# Substitutions in an antibody Fv against a DUF465 domain-containing protein

Target, DUF465 domain-containing protein: MRAQRVWNVNGAASIGQLQSRLDDLNKRLNQLESQHPESWKVEELKSSALSLSREIDDIRCAEATAALRELLRK

Starting Fv, numbered sequentially along each chain: VH: QVQLVQSGAEVKKPGASVKVSCKASGFTLTGYLVHWVRQAPGQRLEWMGWINFASGKTIYDAKFQGRVTITRDTSASTAYMELSSLRSEDTAVYYCARQGYEIGEIDVWGQGTLVTVSS VL: DIVMTQSPDSLAVSLGERATINCKSSQSLFYDDEYGDGLAWYQQKPGQPPKLLIYWASTRASGVPDRFSGSGSGTDFTLTISSLQAEDVAVYYCKQDLSPITFGGGTKVEIK

This is the structural model for those sequences.
Amino acid sequence: MRAQRVWNVNGAASIGQLQSRLDDLNKRLNQLESQHPESWKVEELKSSALSLSREIDDIRCAEATAALRELLRK
Amino acid sequence: QVQLVQSGAEVKKPGASVKVSCKASGFTLTGYLVHWVRQAPGQRLEWMGWINFASGKTIYDAKFQGRVTITRDTSASTAYMELSSLRSEDTAVYYCARQGYEIGEIDVWGQGTLVTVSS
Amino acid sequence: DIVMTQSPDSLAVSLGERATINCKSSQSLFYDDEYGDGLAWYQQKPGQPPKLLIYWASTRASGVPDRFSGSGSGTDFTLTISSLQAEDVAVYYCKQDLSPITFGGGTKVEIK
């Protein structure tokens, strides 16, 4: 049975949702790499995890910038 | 703005090679798979292969194995596709495309590069 | 290779009416319980690159209008445009994401 997605492509996902997705991708990567290290899907999962990690970092940076701006207004 | 910008149209003779470039604008290609897909006039899209931009590892469709070479330049955030031993049936529009972080999410496409092979 | 077969080859639909496009694969596209089925839909207008509409059979890509929906599983998949707009005139392709990637032959949608 297909797992319910916690975010969608029409709206911004929260950092928590994206981090949970990244944890799942890393778990699947570790399992696949230990069982089938030659699988071309290993490289696909590595790319997915890296791109998601970069997106999370970008969001964290944007949130930190917004928090600083709000603080400075006070 | 997130874009993939490809090199311009090419006209080649049979037996020559062509190398198409694909440069990221507004983002870097590190962390993404870059696919190459072609479309002959009036025909379906045909997948050629991909490169993991970070590792440099490639997978090619069997139809192009031995004729296609996909490479990248990490410092320029640019991917390349070279097709050798060109034939008239290689006349097509060649696209590069980025896969996002979800499997099968090929979301950003280049504008396409027309390669015409004629004698 | 997984053969992707689309039907119909062309479809004429009145503005505001429903358009239904079918895609069948020569083998199951089930990837796993987390990802589901490895099936995507693309829209292509003349002189333009393909545009991603749907991935994982039913997940709408960012910025894609609600009138586009995907359904189906296993070997049988459907793209539905619930209320056809003038800007929806295009060729639609299904694509399977299992290796190696293959595309359907396309379905041309026109206004009746």

Every structure and every effect on binding described here is computed rather than measured.

## Design 1

Owing to heavy-chain G100→S / light-chain S99→W, the complex is predicted to weaken. CDR-H3 loses a flexible glycine and CDR-L3 gains a bulky ring. Neither this variant nor the starting Fv docks reliably, so contacts cannot explain the result. The starting Fv remains the current lead.

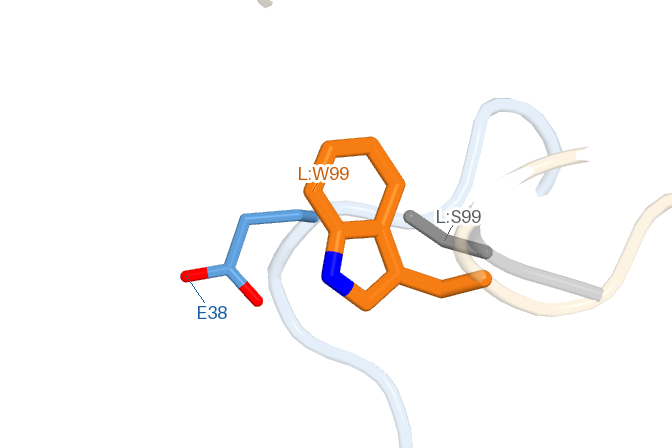
Light-chain S99→W with target E38, the old binder overlaid on the new pose (old side chain gray, new orange, target blue). These views use one predicted model apiece and draw its polar contacts as dashes; the discussion ignores those that don't recur across predictions.

## Design 2

The heavy-chain Y101→M / light-chain L98→F variant has impaired predicted binding. A flexible thioether replaces an aromatic ring in CDR-H3, while CDR-L3 acquires a ring. The pose remains uncertain, and the two effects cannot be separated.

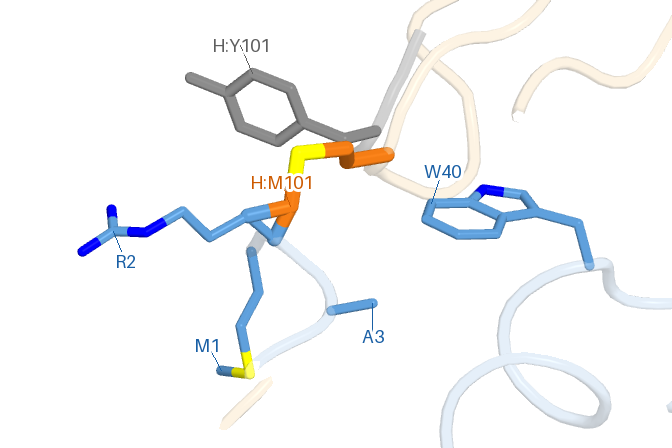
Heavy-chain Y101→M, overlaid on the new pose, with target M1, R2, A3 and W40.

## Design 3

For heavy-chain E102→I / G104→R, computed affinity falls relative to the current lead. Both substitutions make CDR-H3 more positive. That may suit this arginine-rich target poorly, although there is no dependable pose to support the idea.

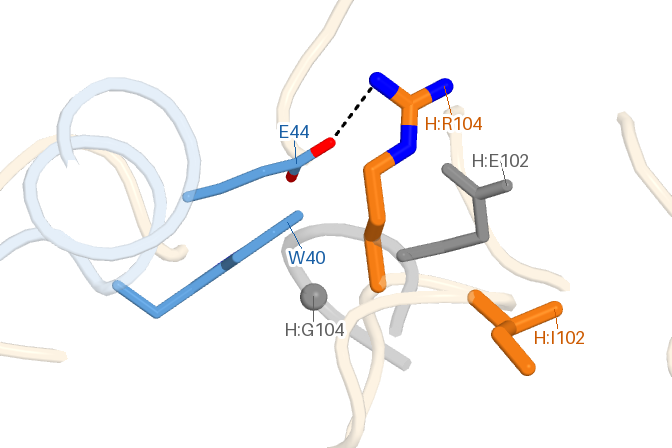
Heavy-chain E102→I / G104→R in overlay, with target W40 and E44.

## Design 4

Should the binder carry light-chain D33→T / S62→A, its affinity is expected to hold steady. CDR-L1 loses a negative charge and CDR-L2 a hydroxyl, with the pose still unresolved. Neither substitution is kept.

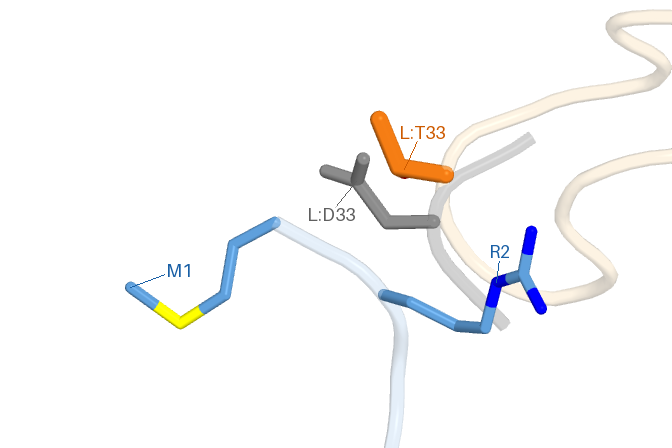
Light-chain D33→T with target M1 and R2.

## Design 5

There is reason to expect that heavy-chain G100→N / light-chain D33→F makes binding weaker. CDR-H3 gains an amide, and CDR-L1 trades an acid for a hydrophobic ring. This design and design 1 both replace heavy-chain G100 and fare worse, so the loop may need glycine's flexibility, but each includes a second substitution and lacks a trustworthy pose.

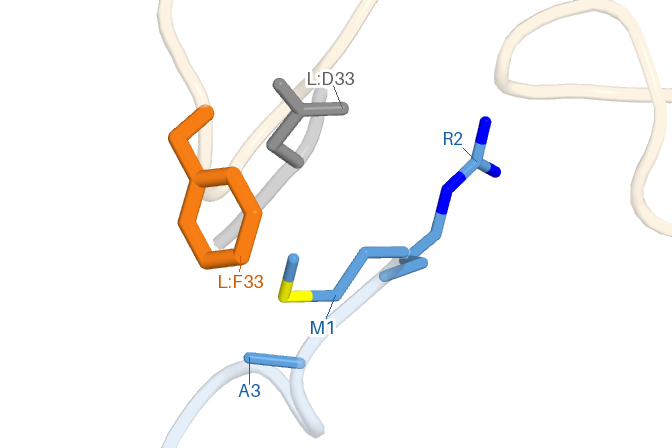
Light-chain D33→F with target M1, R2 and A3.

## Design 6

What heavy-chain Y101→A does to predicted binding is weaken it. This CDR-H3 side chain shrinks to a methyl group while the rest of the sequence stays fixed. The tyrosine therefore appears useful, though its partners cannot be assigned here.

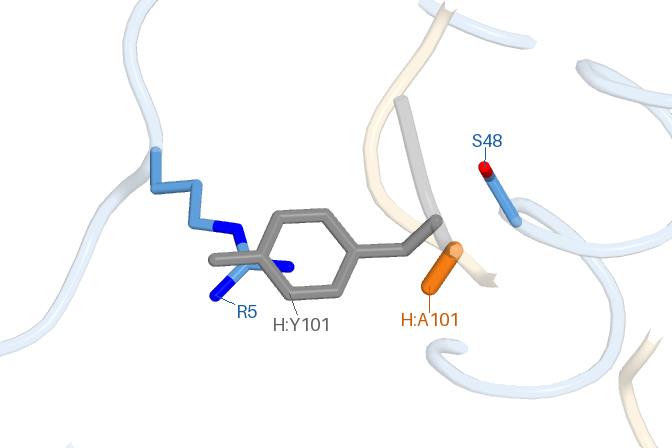
Heavy-chain Y101→A in overlay, with target R5 and S48.

## Design 7

With heavy-chain T28→S / light-chain D32→K, the modelled complex stays about as strong as before. CDR-H1 loses only a methyl group, whereas CDR-L1 undergoes a full charge reversal. Without a settled pose, this tolerance goes unexplained, and the pair is not retained.

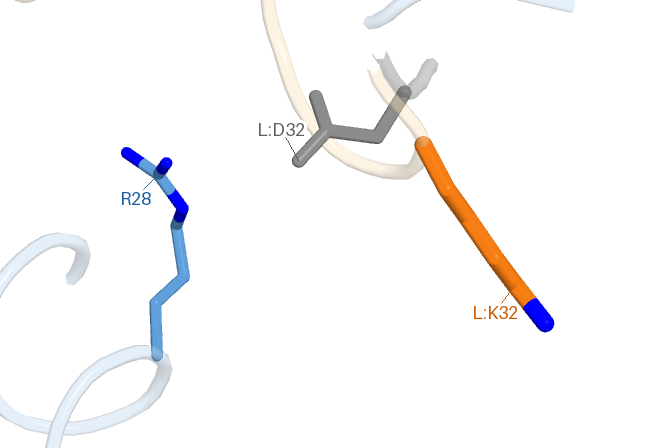
Light-chain D32→K with target R28.

## Design 8

The heavy-chain A54→I / light-chain G36→T variant is predicted to bind less well. Both substitutions put β-branched side chains in place of small residues, in CDR-H2 and CDR-L1 respectively. Crowding or backbone strain is plausible, but the pose is too uncertain to tell.

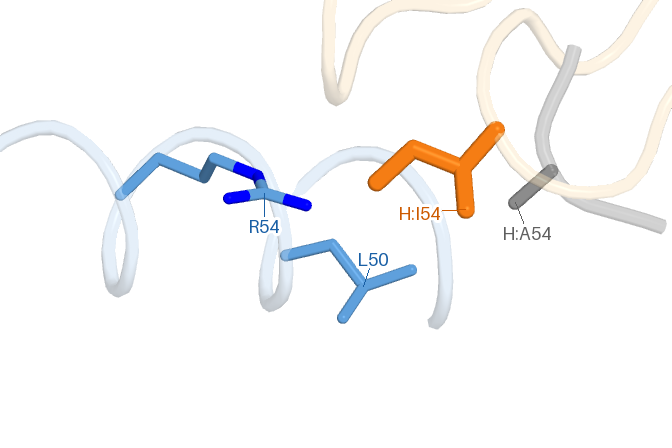
Heavy-chain A54→I with target L50 and R54.

## Design 9

For heavy-chain Y101→D / E102→I, predicted affinity drops below that of the current lead. CDR-H3 keeps its net charge, but the acid shifts by one position and the ring disappears. No reliable contacts are available, though the result fits the earlier losses at these positions.

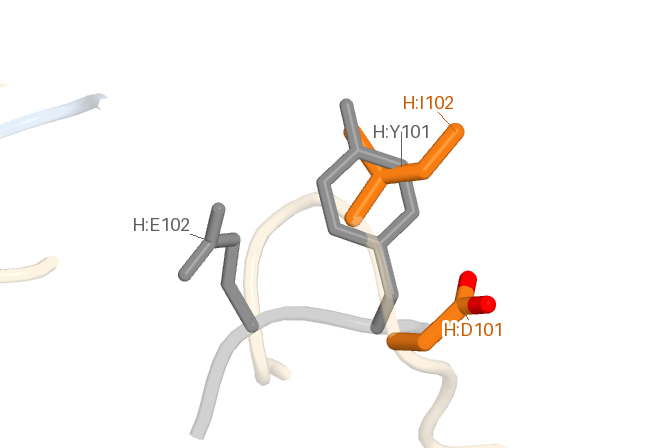
Heavy-chain Y101→D / E102→I in overlay, with no target residue near enough to draw.

## Design 10

Should the binder carry heavy-chain Y101→V, its affinity is expected to fall. Valine, like alanine, fails to stand in for this CDR-H3 tyrosine. The pose is unresolved, but the pattern suggests that a small hydrophobic side chain is not enough.

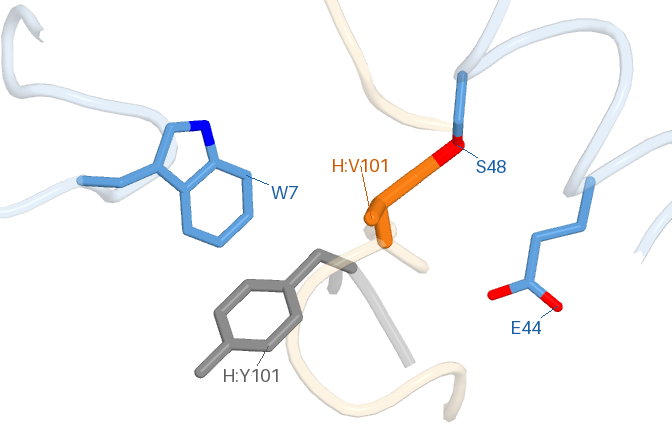
Heavy-chain Y101→V in overlay, with target W7, E44 and S48.

## Design 11

There is reason to expect that heavy-chain N52→I weakens binding. Isoleucine is broadly similar in size but cannot form side-chain hydrogen bonds. CDR-H2 may need a polar group here, an inference from chemistry because neither version docks convincingly.

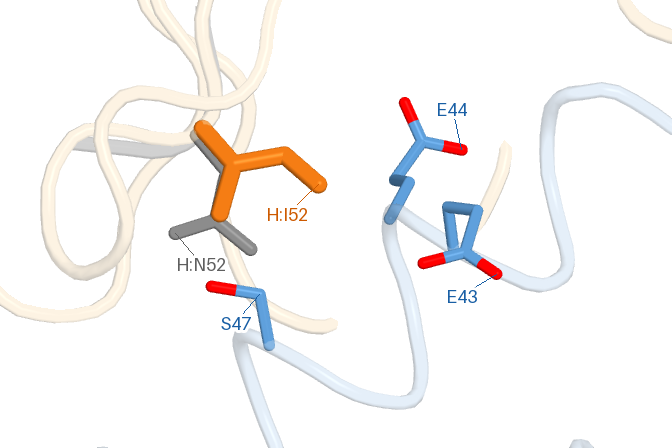
Heavy-chain N52→I in overlay, with target E43, E44 and S47.

## Design 12

Heavy-chain Y32→W leaves computed binding essentially as it is. This CDR-H1 position seems to accept a larger aromatic ring, without any clearer placement on the target. The starting Fv is still the current lead.

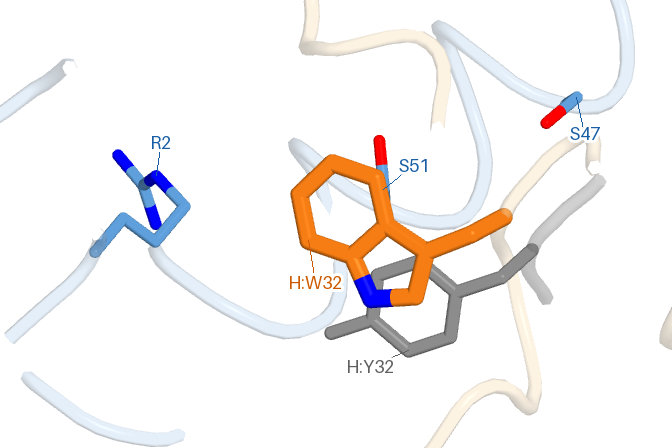
Heavy-chain Y32→W with target R2, S47 and S51.

## Design 13

Owing to light-chain Y35→E / D97→N, the complex is predicted to strengthen. A previously uncertain pose now becomes interpretable. In CDR-L1, E35 forms salt bridges with target R21 and R28 and rests against R28, matching an acid to a basic helical surface. In CDR-L3, the uncharged N97 only grazes target W40.

Neither substitution can claim the gain alone. Both enter the current lead.

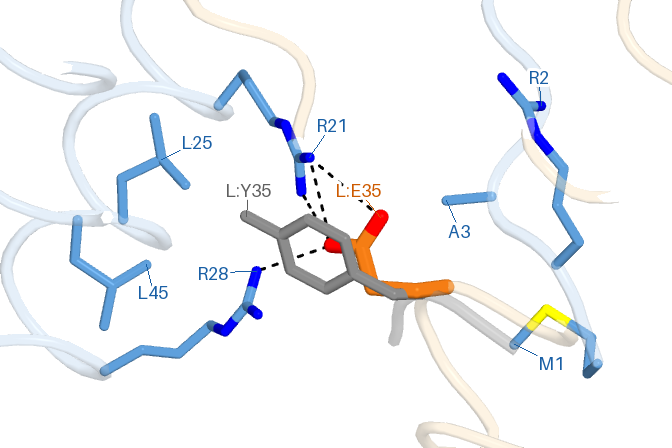
Light-chain Y35→E with target residues including R21, L25 and R28.

## Design 14

The light-chain S62→M variant is about unchanged in predicted binding. Neither serine nor methionine makes lasting contact with the target from this CDR-L2 position. Elsewhere, heavy-chain Y32 comes to lie against target S51 without evident benefit, and the substitution is dropped.

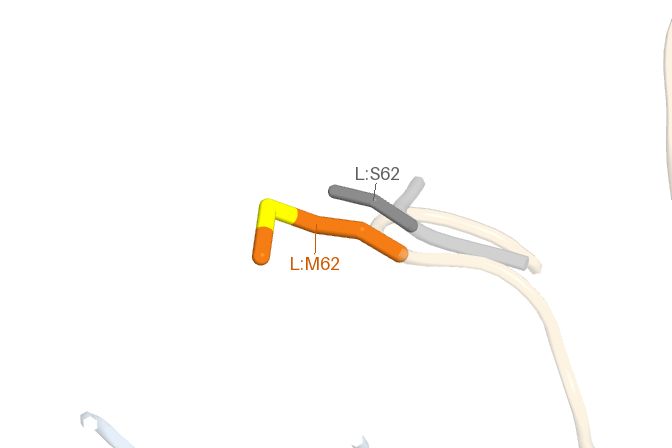
Light-chain S62→M, with no target residue near enough to draw.

## Design 15

For light-chain E35→R, computed affinity stays roughly level with the current lead. The salt bridges to target R21 and R28 give way to a positive charge beside both arginines, and heavy-chain E102 loses its packing against target W7.

These contacts would suggest a loss, so they do not explain the outcome. The E35 salt bridges may matter less than they appear to. The current lead keeps its glutamate.

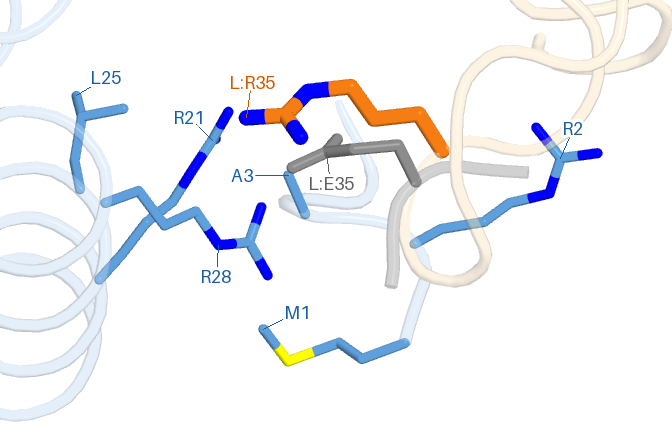
Light-chain E35→R with target residues including R21, L25 and R28.

## Design 16

Should the binder carry light-chain S99→N, its affinity is expected to rise. Serine in this CDR-L3 position only brushes target W40, whereas asparagine settles against it. The larger side chain probably covers more of the tryptophan's broad ring. Bulk alone may not suffice, since tryptophan here fares worse in design 1, albeit with another substitution and an earlier background. N99 joins the current lead.

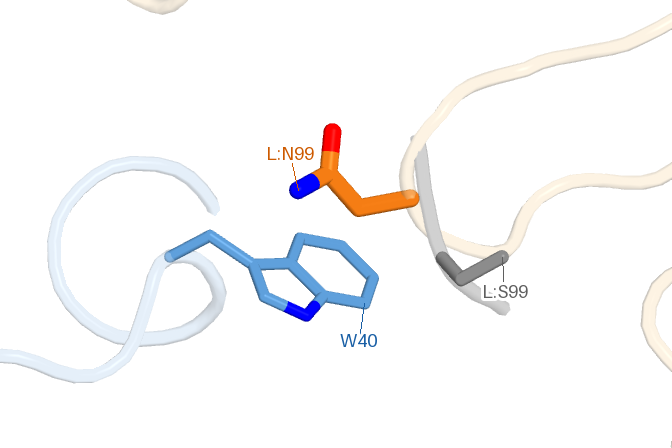
Light-chain S99→N with target W40.

## Design 17

There is reason to expect that heavy-chain G31→P / light-chain G38→A makes binding stronger. In CDR-H1, proline keeps glycine's backbone hydrogen bond to target S47 and adds packing against target L50, S51 and R54. In CDR-L1, position 38 has no persistent target contact before or after. Elsewhere, light-chain N97 gains a hydrogen bond to target E44, while heavy-chain Y101 loses a backbone hydrogen bond to target S51 and light-chain E35 loses a salt bridge to target R5.

The proline's packing is a plausible contributor, but replacing either glycine could also stiffen its loop, so the credit cannot be divided. Both substitutions are kept.

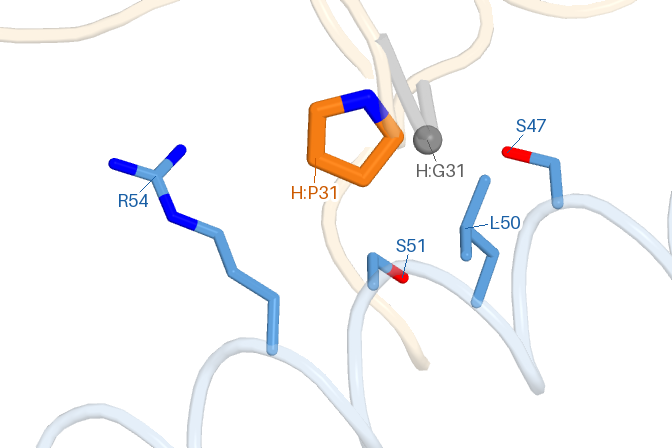
Heavy-chain G31→P with target S47, L50, S51 and R54.

## What the predictions favor

Design 17 is the best overall and is predicted to bind far better than the starting Fv. It carries heavy-chain G31→P and light-chain Y35→E / G38→A / D97→N / S99→N.

Final sequence: VH: QVQLVQSGAEVKKPGASVKVSCKASGFTLTPYLVHWVRQAPGQRLEWMGWINFASGKTIYDAKFQGRVTITRDTSASTAYMELSSLRSEDTAVYYCARQGYEIGEIDVWGQGTLVTVSS VL: DIVMTQSPDSLAVSLGERATINCKSSQSLFYDDEEGDALAWYQQKPGQPPKLLIYWASTRASGVPDRFSGSGSGTDFTLTISSLQAEDVAVYYCKQNLNPITFGGGTKVEIK

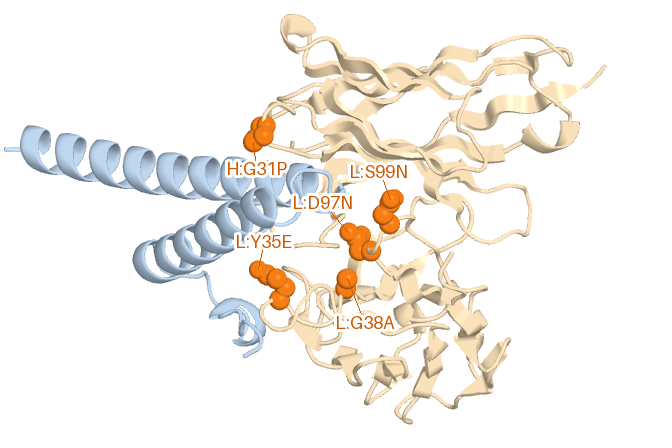
The whole final complex, with the target pale blue, the binder pale orange and side chains that differ from the start as orange spheres.

The interface, modelled with moderate confidence, centres on the target's helical stretch from W40 to E55. The predictions favor close packing at both ends. Heavy-chain I59 and light-chain Y31, L98 and N99 gather around target W40. At the other end, heavy-chain P31 meets target L50, S51 and R54, while the aromatic heavy-chain Y101 lies along target S48, S51, L52 and E55.

Between these ends, the target's acids call for polar partners. Target E43 takes hydrogen bonds from heavy-chain N52 and S55 and a salt bridge from heavy-chain K57. Target E44 hydrogen-bonds with heavy-chain Q99 and light-chain Y31 and N97. Heavy-chain E102 and light-chain D32, E35 and D37 supply acids for the target arginines R2, R21 and R28, although light-chain position 35 tolerates a charge reversal.

The predictions most clearly disfavor shrinking heavy-chain Y101 or replacing heavy-chain N52 with hydrophobic isoleucine. Paired substitutions argue more tentatively for keeping glycine at heavy-chain position 100 and an acid at heavy-chain position 102.